User: The target is UPF0122 protein D3H64_05720 from Atopobacter sp. AH10.

Target sequence: MMLEKTKTMNRLLDSYGKLLTDKQLAYMLDYYEEDFSLGEIAENYSVSRQAVYDAIKKAEQLLTHYEEVVGFLELEARKQEAIKKLRSYQEENYPKDLELATLIDALG

Starting minibinder: MELLKKFRKLFKLAKKLKRYIIKNIKKNEDDDDEDDDDEDEDEIEEILDDLEIVMEYAIRSIFFLQLQ

In silico complex, binder last:
């Protein structure tokens, strides 16, 4: 299992998991967070392996679509970059401006 | 509902920070008009642009969540 895909899907689940059906979310958490196999999940829920696979693939497509539209992961990356720039700027140019430092900290 | 509240808060904080920078940081340019350093002006504008990006994504996220 590729580390990058698992990391990406867990981040998407953190952002968009509440938009999935309960079944989709449960299967995705078992598969990507708990590292259960498709067979183990199928056994636990008394469904076929194919049903688990189809639900996971649909959930992956939905999570990817949500990120294409909304961009939560993109926003978080841009926010962290902006905070890093702002912190450096404040420390270099306005180290005594505590209100500025507080506002930067509140953002993130 | 918690996500919507989170993005509304993010928008308000970014807007407050932008206002602070405009009012208190760019105001230092008023002392004597010799402040024509492109380097300082570029850095402030870059920071303001970054804050606008954060605000735009927060608004887009709010809009998306309200349509769900």
């Amino acid at each position: 299992m590729m580390l990058e895909k698992t990391k990406t899907m867990n981040r998407l689940l953190d952002s968009y998991g509440k938009l999935l059906t309960d079944k989709q979310l449960a299967y995705m958490l078992d598969y990507y967070e708990e590292d259960f196999s498709l067979g183990e999940i199928a056994e636990n829920y008394s469904v076929s392996r194919q049903a688990v696979y189809d639900a996971i693939k649909k959930a992956e497509q939905l999570l990817t679509h949500y990120e294409e539209v909304v961009g939560f992961l993109e926003l978080e990356a841009r926010k962290q970059e902006a905070i890093k720039k702002l912190r450096s700027y404040q420390e270099e140019n306005y180290p005594k401006d505590l209100e500025l430092a507080t506002l930067i900290d509140a953002l993130g | 509902m918690e996500l919507l509240k989170k993005f509304r808060k993010l928008f308000k904080l970014a807007k407050k920070l932008k206002r602070y920078i405009i009012k208190n940081i760019k105001k230092n340019e008023d002392d004597d008009d010799e402040d024509d350093d492109d380097e300082d002006e570029d850095e402030i504008e870059e920071i303001l642009d970054d804050l606008e990006i954060v605000m735009e994504y927060a608004i887009r996220s709010i809009f998306f969540l309200q349509l769900q």

Advisor: None of these binders has been made or tested; all structures and binding effects are predictions.

User: Binder Leu17, in helix 1, rests against target Leu103 and Ile104. Evaluate Leu17Trp: better binder, worse binder, or equivalent?

Advisor: Worse binder, by prediction, so the start remains the running best. The mutant has no reliable pose. Tryptophan may be too bulky for this aliphatic patch.

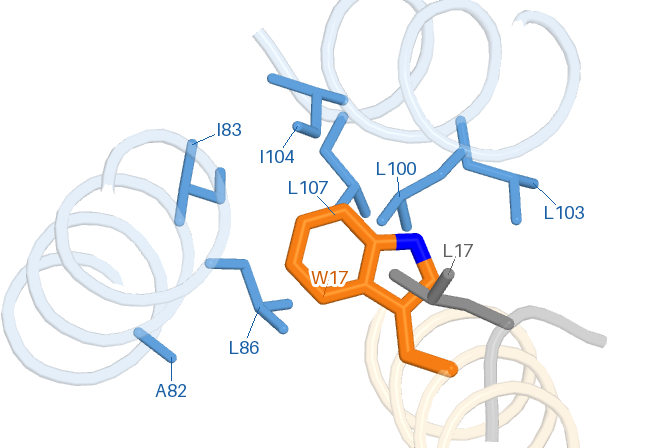
Leu17Trp near target Leu103 and Ile104, with the old side chain gray, the new one orange and target residues blue. Each close-up shows one of several predicted models, with close polar atoms joined by dashes; the text counts only contacts that most of the models share.

User: In helix 2, Glu43 touches target Tyr89, while Asp50 touches target Ala82 and salt-bridges Lys85. I'm worried Glu43Gln with Asp50Asn might wreck binding. Should I be?

Advisor: No, the pair is predicted to enhance it and is carried forward. Gln43 keeps target Tyr89, and Asn50 lies against target Ala82, Lys85 and Leu86, though binder Phe7 loses its contacts. Neutral amides may suit this partly hydrophobic surface better than acids.

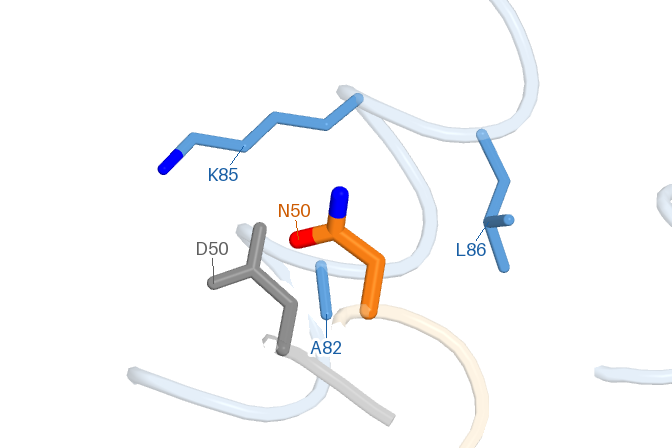
Asp50Asn beside target Ala82, Lys85 and Leu86.

User: Ala14 grazes target Leu107, Tyr20 hydrogen-bonds to target Asp97, Ile25 touches target Tyr94 and Leu100, and Arg60 bonds to target Val70's backbone. Do Ala14Val, Tyr20Phe, Ile25Val and Arg60Lys make the binder stick better?

Advisor: No, predicted binding is far worse, and they are dropped. No dependable pose emerges. Phenylalanine lacks the hydroxyl that bonds to target Asp97, but any of the four could contribute.

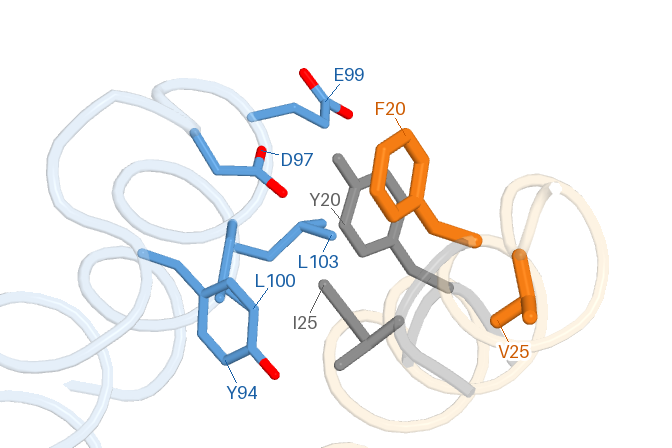
Tyr20Phe and Ile25Val overlaid on the earlier pose, near target Tyr94, Asp97 and Leu100.

User: Ile47 contacts target Leu86 and Tyr89; Tyr57 contacts target Leu75, Glu76 and Lys79. Evaluate Ile47Asp with Tyr57Trp: better, worse, or equivalent?

Advisor: A far worse binder in the model, with no trustworthy placement, so neither stays. Burying aspartate's charge could be costly, and tryptophan may not fit the tyrosine's space.

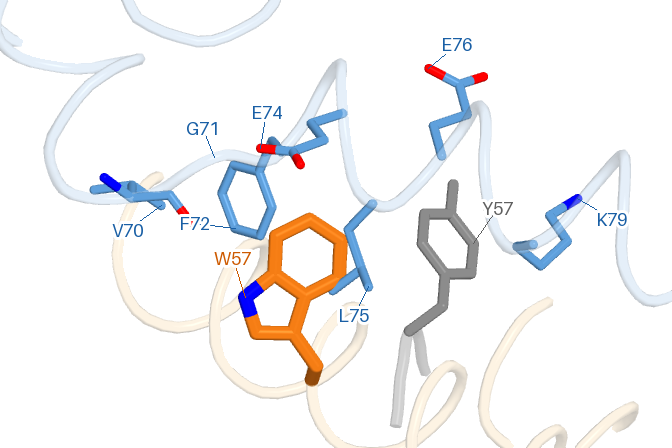
Tyr57Trp overlaid on the earlier pose, near target Leu75, Glu76 and Lys79.

User: Leu13 touches target Ala106, Tyr20 bonds to target Asp97, and Ile44 skims target Tyr89. Should I worry about Leu13Ile, Tyr20Phe and Ile44Gln?

Advisor: Yes, binding is predicted to worsen, and the running best stands. The pose is uncertain. The missing hydroxyl is again a suspect, though not isolated.

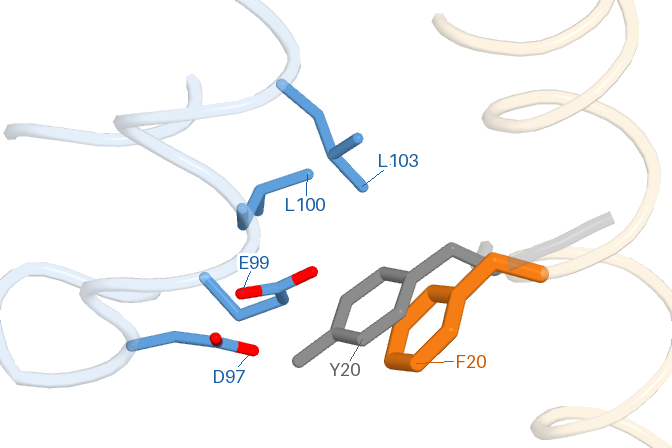
Tyr20Phe overlaid on the earlier pose, near target Asp97 and Glu99.

User: Leu13 meets target Ala106, Ile47 target Leu86 and Tyr89, and the terminal Gln68 target Lys18; Leu51 brushes target Leu86 and Leu107. Do Leu13Thr, Ile47Ala, Leu51Ile and Gln68Asn tighten binding?

Advisor: Yes, they improve predicted binding and join the running best. Thr13 reaches target Ala106 and Leu107, Ala47 keeps only target Tyr89, Ile51 settles against target Leu86, and Asn68 grazes target Leu19. Binder Ile21 also gains target Leu100. Ile51 may take over packing that position 47 gives up.

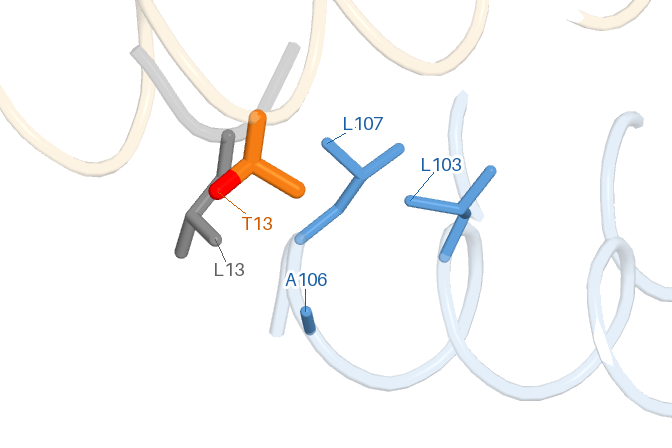
Leu13Thr beside target Leu103, Ala106 and Leu107.

User: Met1 and Asn24 have no lasting target contact; Arg60 bonds to target Val70's backbone and touches Leu75. Evaluate Met1Ser, Asn24Leu and Arg60Leu: better, worse, or equivalent?

Advisor: Better binder, as computed, and all three are kept. Leu24 picks up target Tyr94 as binder Ile25 releases it, and Leu60 lies against target Phe72 and Leu75. Added hydrophobic contact plausibly outweighs the lost hydrogen bond.

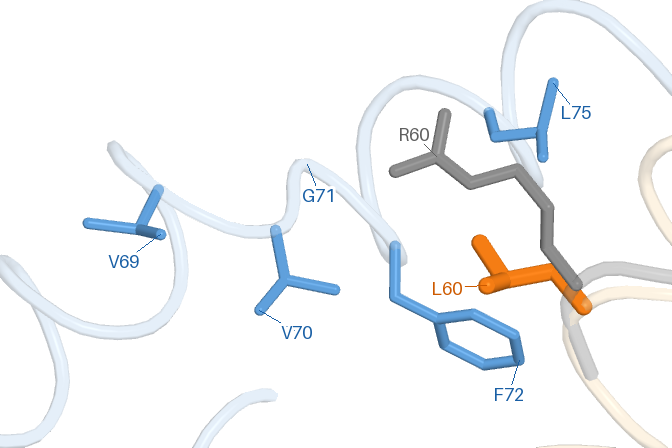
Arg60Leu beside target Val70, Phe72 and Leu75.

User: Thr13 touches target Ala106 and Leu107, Tyr20 bonds to target Asp97, and binder Lys15 and Asp42 lack stable contacts. Might Thr13Ile, Lys15Ala, Tyr20Lys and Asp42Arg wreck binding?

Advisor: No, they seem to leave predicted binding alone, and are not adopted. Ile13 adds target Leu103. Lys20 salt-bridges target Asp97 and Glu99 while still lying along Leu100 and Leu103, so it may replace both tyrosine's polar tip and its packing.

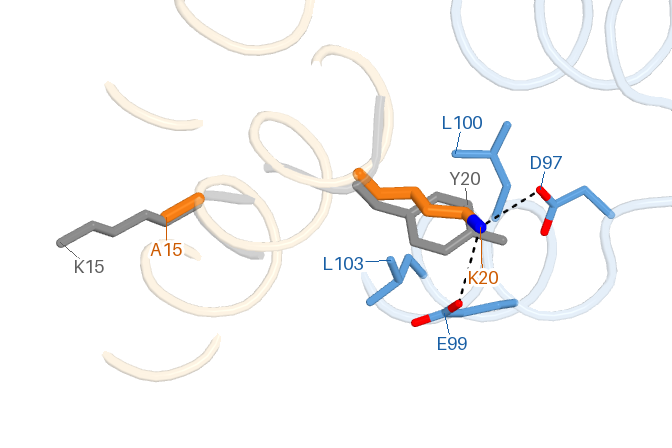
Tyr20Lys and Lys15Ala, shown with target Asp97, Glu99 and Leu103.

User: Leu10 contacts target Leu107, Glu56 target Leu75, and Tyr57 target Phe72, Leu75, Glu76 and Lys79. Do Leu10Trp, Glu56Ile and Tyr57His make the binder stick better?

Advisor: No, modelled binding is much worse, with no reliable pose, and they are discarded. Histidine may fill tyrosine's site poorly, or tryptophan may crowd position 10.

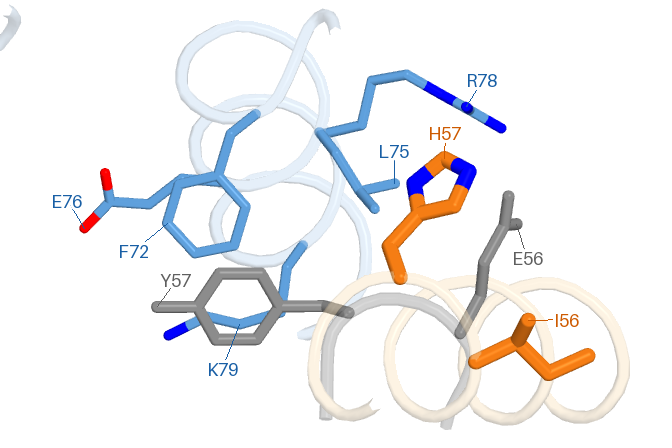
Tyr57His and Glu56Ile overlaid on the earlier pose, near target Phe72, Leu75 and Lys79.

User: Lys16 leans on target Leu103, and Tyr57 has those same four partners. Evaluate Lys16Arg with Tyr57Asp: better, worse, or equivalent?

Advisor: Far worse, by prediction, so neither is kept. The mutant cannot be placed with confidence. Since Lys16Arg is conservative, the likelier cause is trading a ring for a short acid near target Glu76.

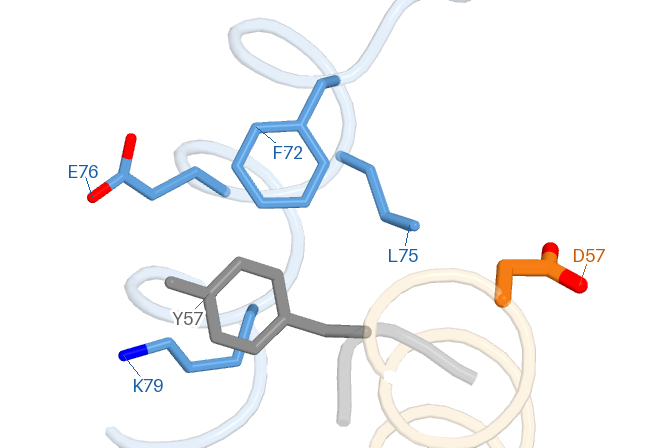
Tyr57Asp overlaid on the earlier pose, near target Phe72 and Glu76.

User: Ala14 grazes target Leu107, Asn50 touches target Ala82, Lys85 and Leu86, and Tyr57 spans target Phe72 to Lys79. Should I worry about Ala14Met, Asn50Val and Tyr57Gly?

Advisor: Yes, binding is predicted to worsen sharply, and the running best holds. No clear pose emerges. Glycine removes the ring and tends to destabilize helices, although the other mutations may also hurt.

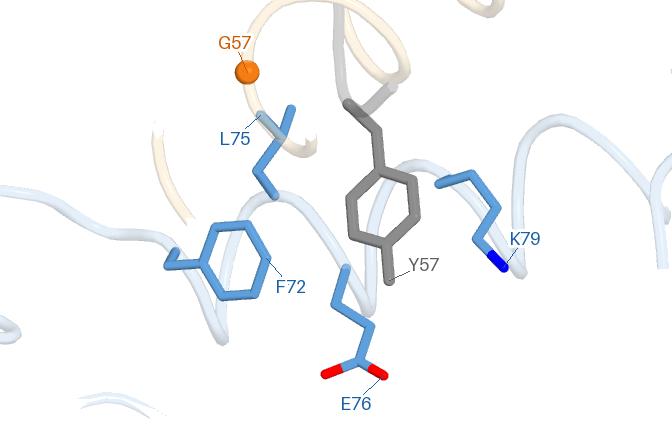
Tyr57Gly overlaid on the earlier pose, near target Leu75 and Lys79.

User: Phe64, late in helix 2, contacts target Tyr16 and Val70. Does Phe64Leu make the binder stick better?

Advisor: Yes, it improves computed binding and is carried forward. Leu64 contacts target Phe72 instead, while binder Glu56 loosens from target Leu75. This lone mutation earns the credit, perhaps because the smaller hydrophobic side chain fits better against that ring.

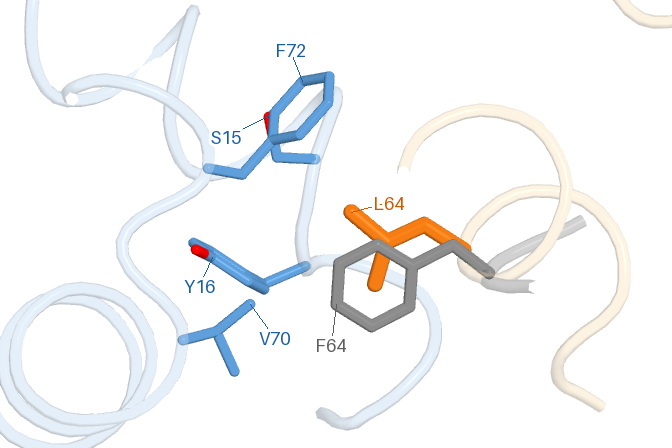
Phe64Leu beside target Tyr16, Val70 and Phe72.

User: Glu46 skims target Lys85, Ala47 touches target Tyr89, Ile53 meets target Arg78, Lys79 and Ala82, and Tyr57 retains its four partners. Evaluate Glu46Leu, Ala47Glu, Ile53Arg and Tyr57Glu: better, worse, or equivalent?

Advisor: A far worse binder in the prediction, without a dependable pose; none stays. Three packing residues become charged, which probably disrupts helix 2's binding face.

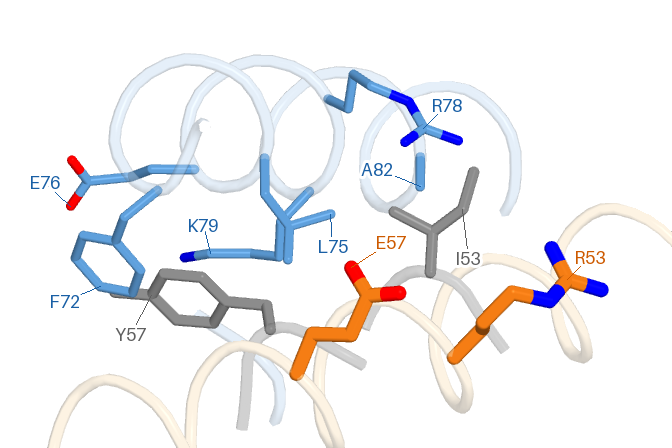
Tyr57Glu and Ile53Arg overlaid on the earlier pose, near target Glu76, Arg78 and Lys79.

User: Thr13 contacts target Ala106 and Leu107; Ala14 and Glu56 just brush target Leu107 and Leu75, respectively. I'm worried about Thr13Leu, Ala14Ser and Glu56Met. Should I be?

Advisor: Yes, predicted binding falls steeply, and they are dropped. The pose is unresolved, and the old contacts don't explain the loss. Earlier designs accommodate Leu13, which casts some suspicion on the other two mutations.

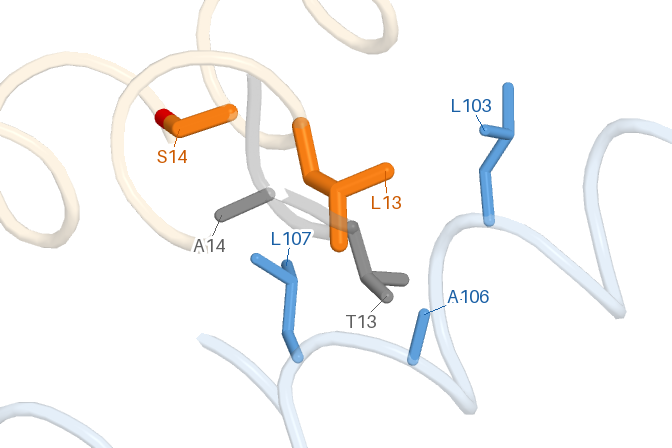
Thr13Leu and Ala14Ser near target Ala106 and Leu107.

User: Tyr20 bonds to target Asp97 and touches Glu99, Leu100 and Leu103; binder Lys27 and Gln66 have no persistent contacts. Do Tyr20Lys, Lys27Glu and Gln66Thr strengthen binding?

Advisor: No, predicted binding stays roughly where it is, and the running best is unchanged. Lys20 again salt-bridges target Asp97 and Glu99, apparently an even trade for tyrosine.

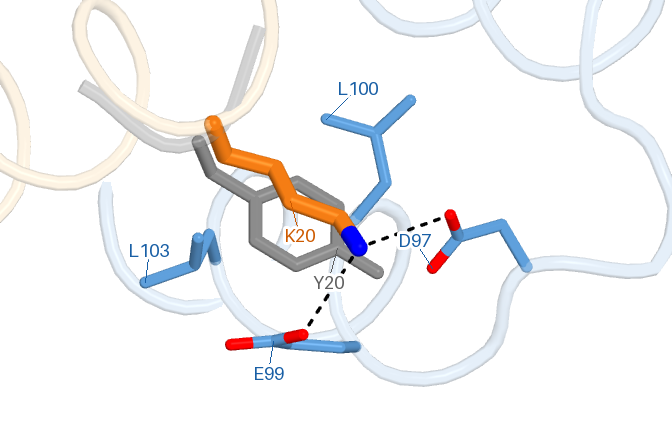
Tyr20Lys beside target Asp97, Glu99 and Leu100.

User: Leu10 touches target Leu107, Ser61 touches target Phe72, and Leu67, in the tail, grazes target Lys18 and Leu19. Evaluate Leu10Ile, Ser61Thr and Leu67Gly: better, worse, or equivalent?

Advisor: Far worse, as modelled, so they are set aside. Ile10 moves to target Leu75, Thr61 to target Val70, and Gly67 holds nothing. Binder Ile53, Tyr57 and Leu60 lose target Lys79, Phe72 and Val70, respectively. The beta-branched replacements may push the binder out of register.

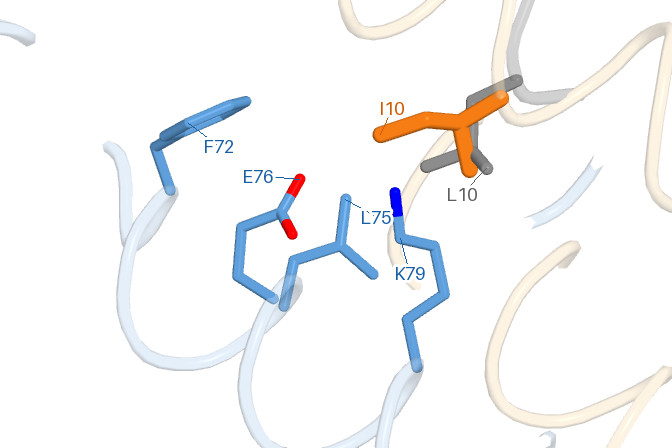
Leu10Ile near target Leu75 and Lys79, with the old binder overlaid on the new pose.

User: Ile44 skims target Tyr89. Binder Leu60, Ser61 and Leu64 surround target Phe72, with Leu60 also touching target Val70 and Leu75. Might Ile44Val, Leu60Tyr, Ser61Lys and Leu64Glu wreck binding?

Advisor: Yes, it is predicted to worsen greatly, and none is kept. Val44 still skims target Tyr89 and Glu64 still meets target Phe72, but Tyr60 keeps only target Leu75 and Lys61 disengages. Binder Ile53 and Tyr57 again lose target Lys79 and Phe72. Bulk and charge probably disrupt this hydrophobic cluster.

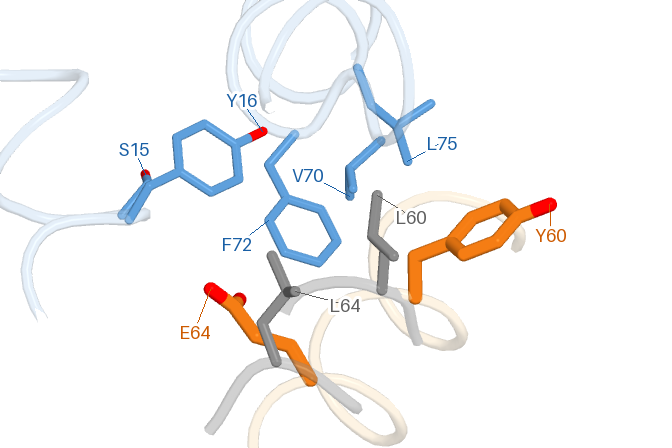
Leu60Tyr and Leu64Glu beside target Val70, Phe72 and Leu75.

User: Tyr20 bonds to target Asp97, Leu24 touches target Tyr94, Ile53 target Arg78, Lys79 and Ala82, and Leu64 target Phe72. Do Tyr20Phe, Leu24Gln, Ile53Glu and Leu64Arg make the binder stick better?

Advisor: No, they make predicted binding far worse and are discarded. There is no reliable pose, but losing a hydrogen bond and three hydrophobic side chains could explain it.

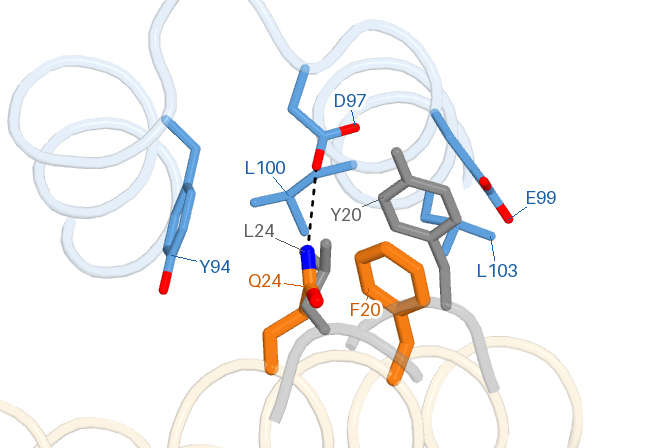
Tyr20Phe and Leu24Gln near target Tyr94 and Asp97.

User: Which design is best overall, and what does this target want?

Advisor: The best carries Met1Ser, Leu13Thr, Asn24Leu, Glu43Gln, Ile47Ala, Asp50Asn, Leu51Ile, Arg60Leu, Phe64Leu and Gln68Asn. It is predicted to bind far better than the start, with a confidently modelled interface.

Final sequence: SELLKKFRKLFKTAKKLKRYIIKLIKKNEDDDDEDDDDEDEDQIEEALDNIEIVMEYAILSIFLLQLN

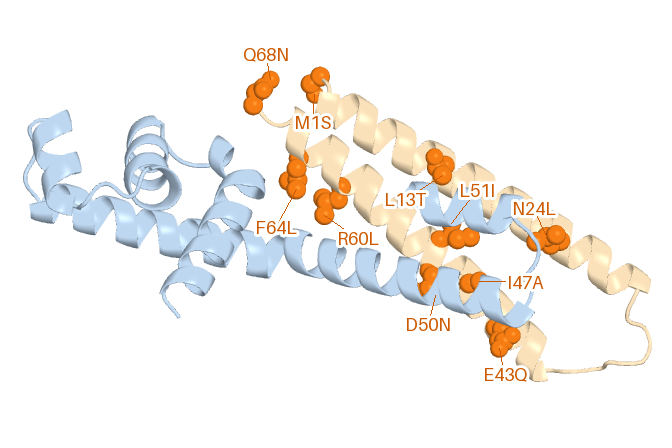
The final complex, with the target pale blue, the binder pale orange and side chains that differ from the start as orange spheres.

The predictions favor two helices with a largely hydrophobic face. On helix 1, Leu10, Thr13, Leu17 and Ile21 cover the target from Leu100 to Leu107, and Leu24 meets target Tyr94. Position 20 suits tyrosine or lysine, each offering packing plus a polar partner for target Asp97.

On helix 2, they favor neutral amides at 43 and 50 and aliphatic side chains at 47, 51, 53 and 54, along the target from Arg78 to Tyr89. Binder Tyr57, Leu60, a small Ser61 and Leu64 then enclose target Phe72.

They disfavor tryptophan at 17 and prefer leucine to phenylalanine at 64, the only isolated comparisons. Grouped mutations suggest, less firmly, avoiding any replacement of Tyr57 or Ala14, phenylalanine at 20, and charge at 47, 53, 61 or 64.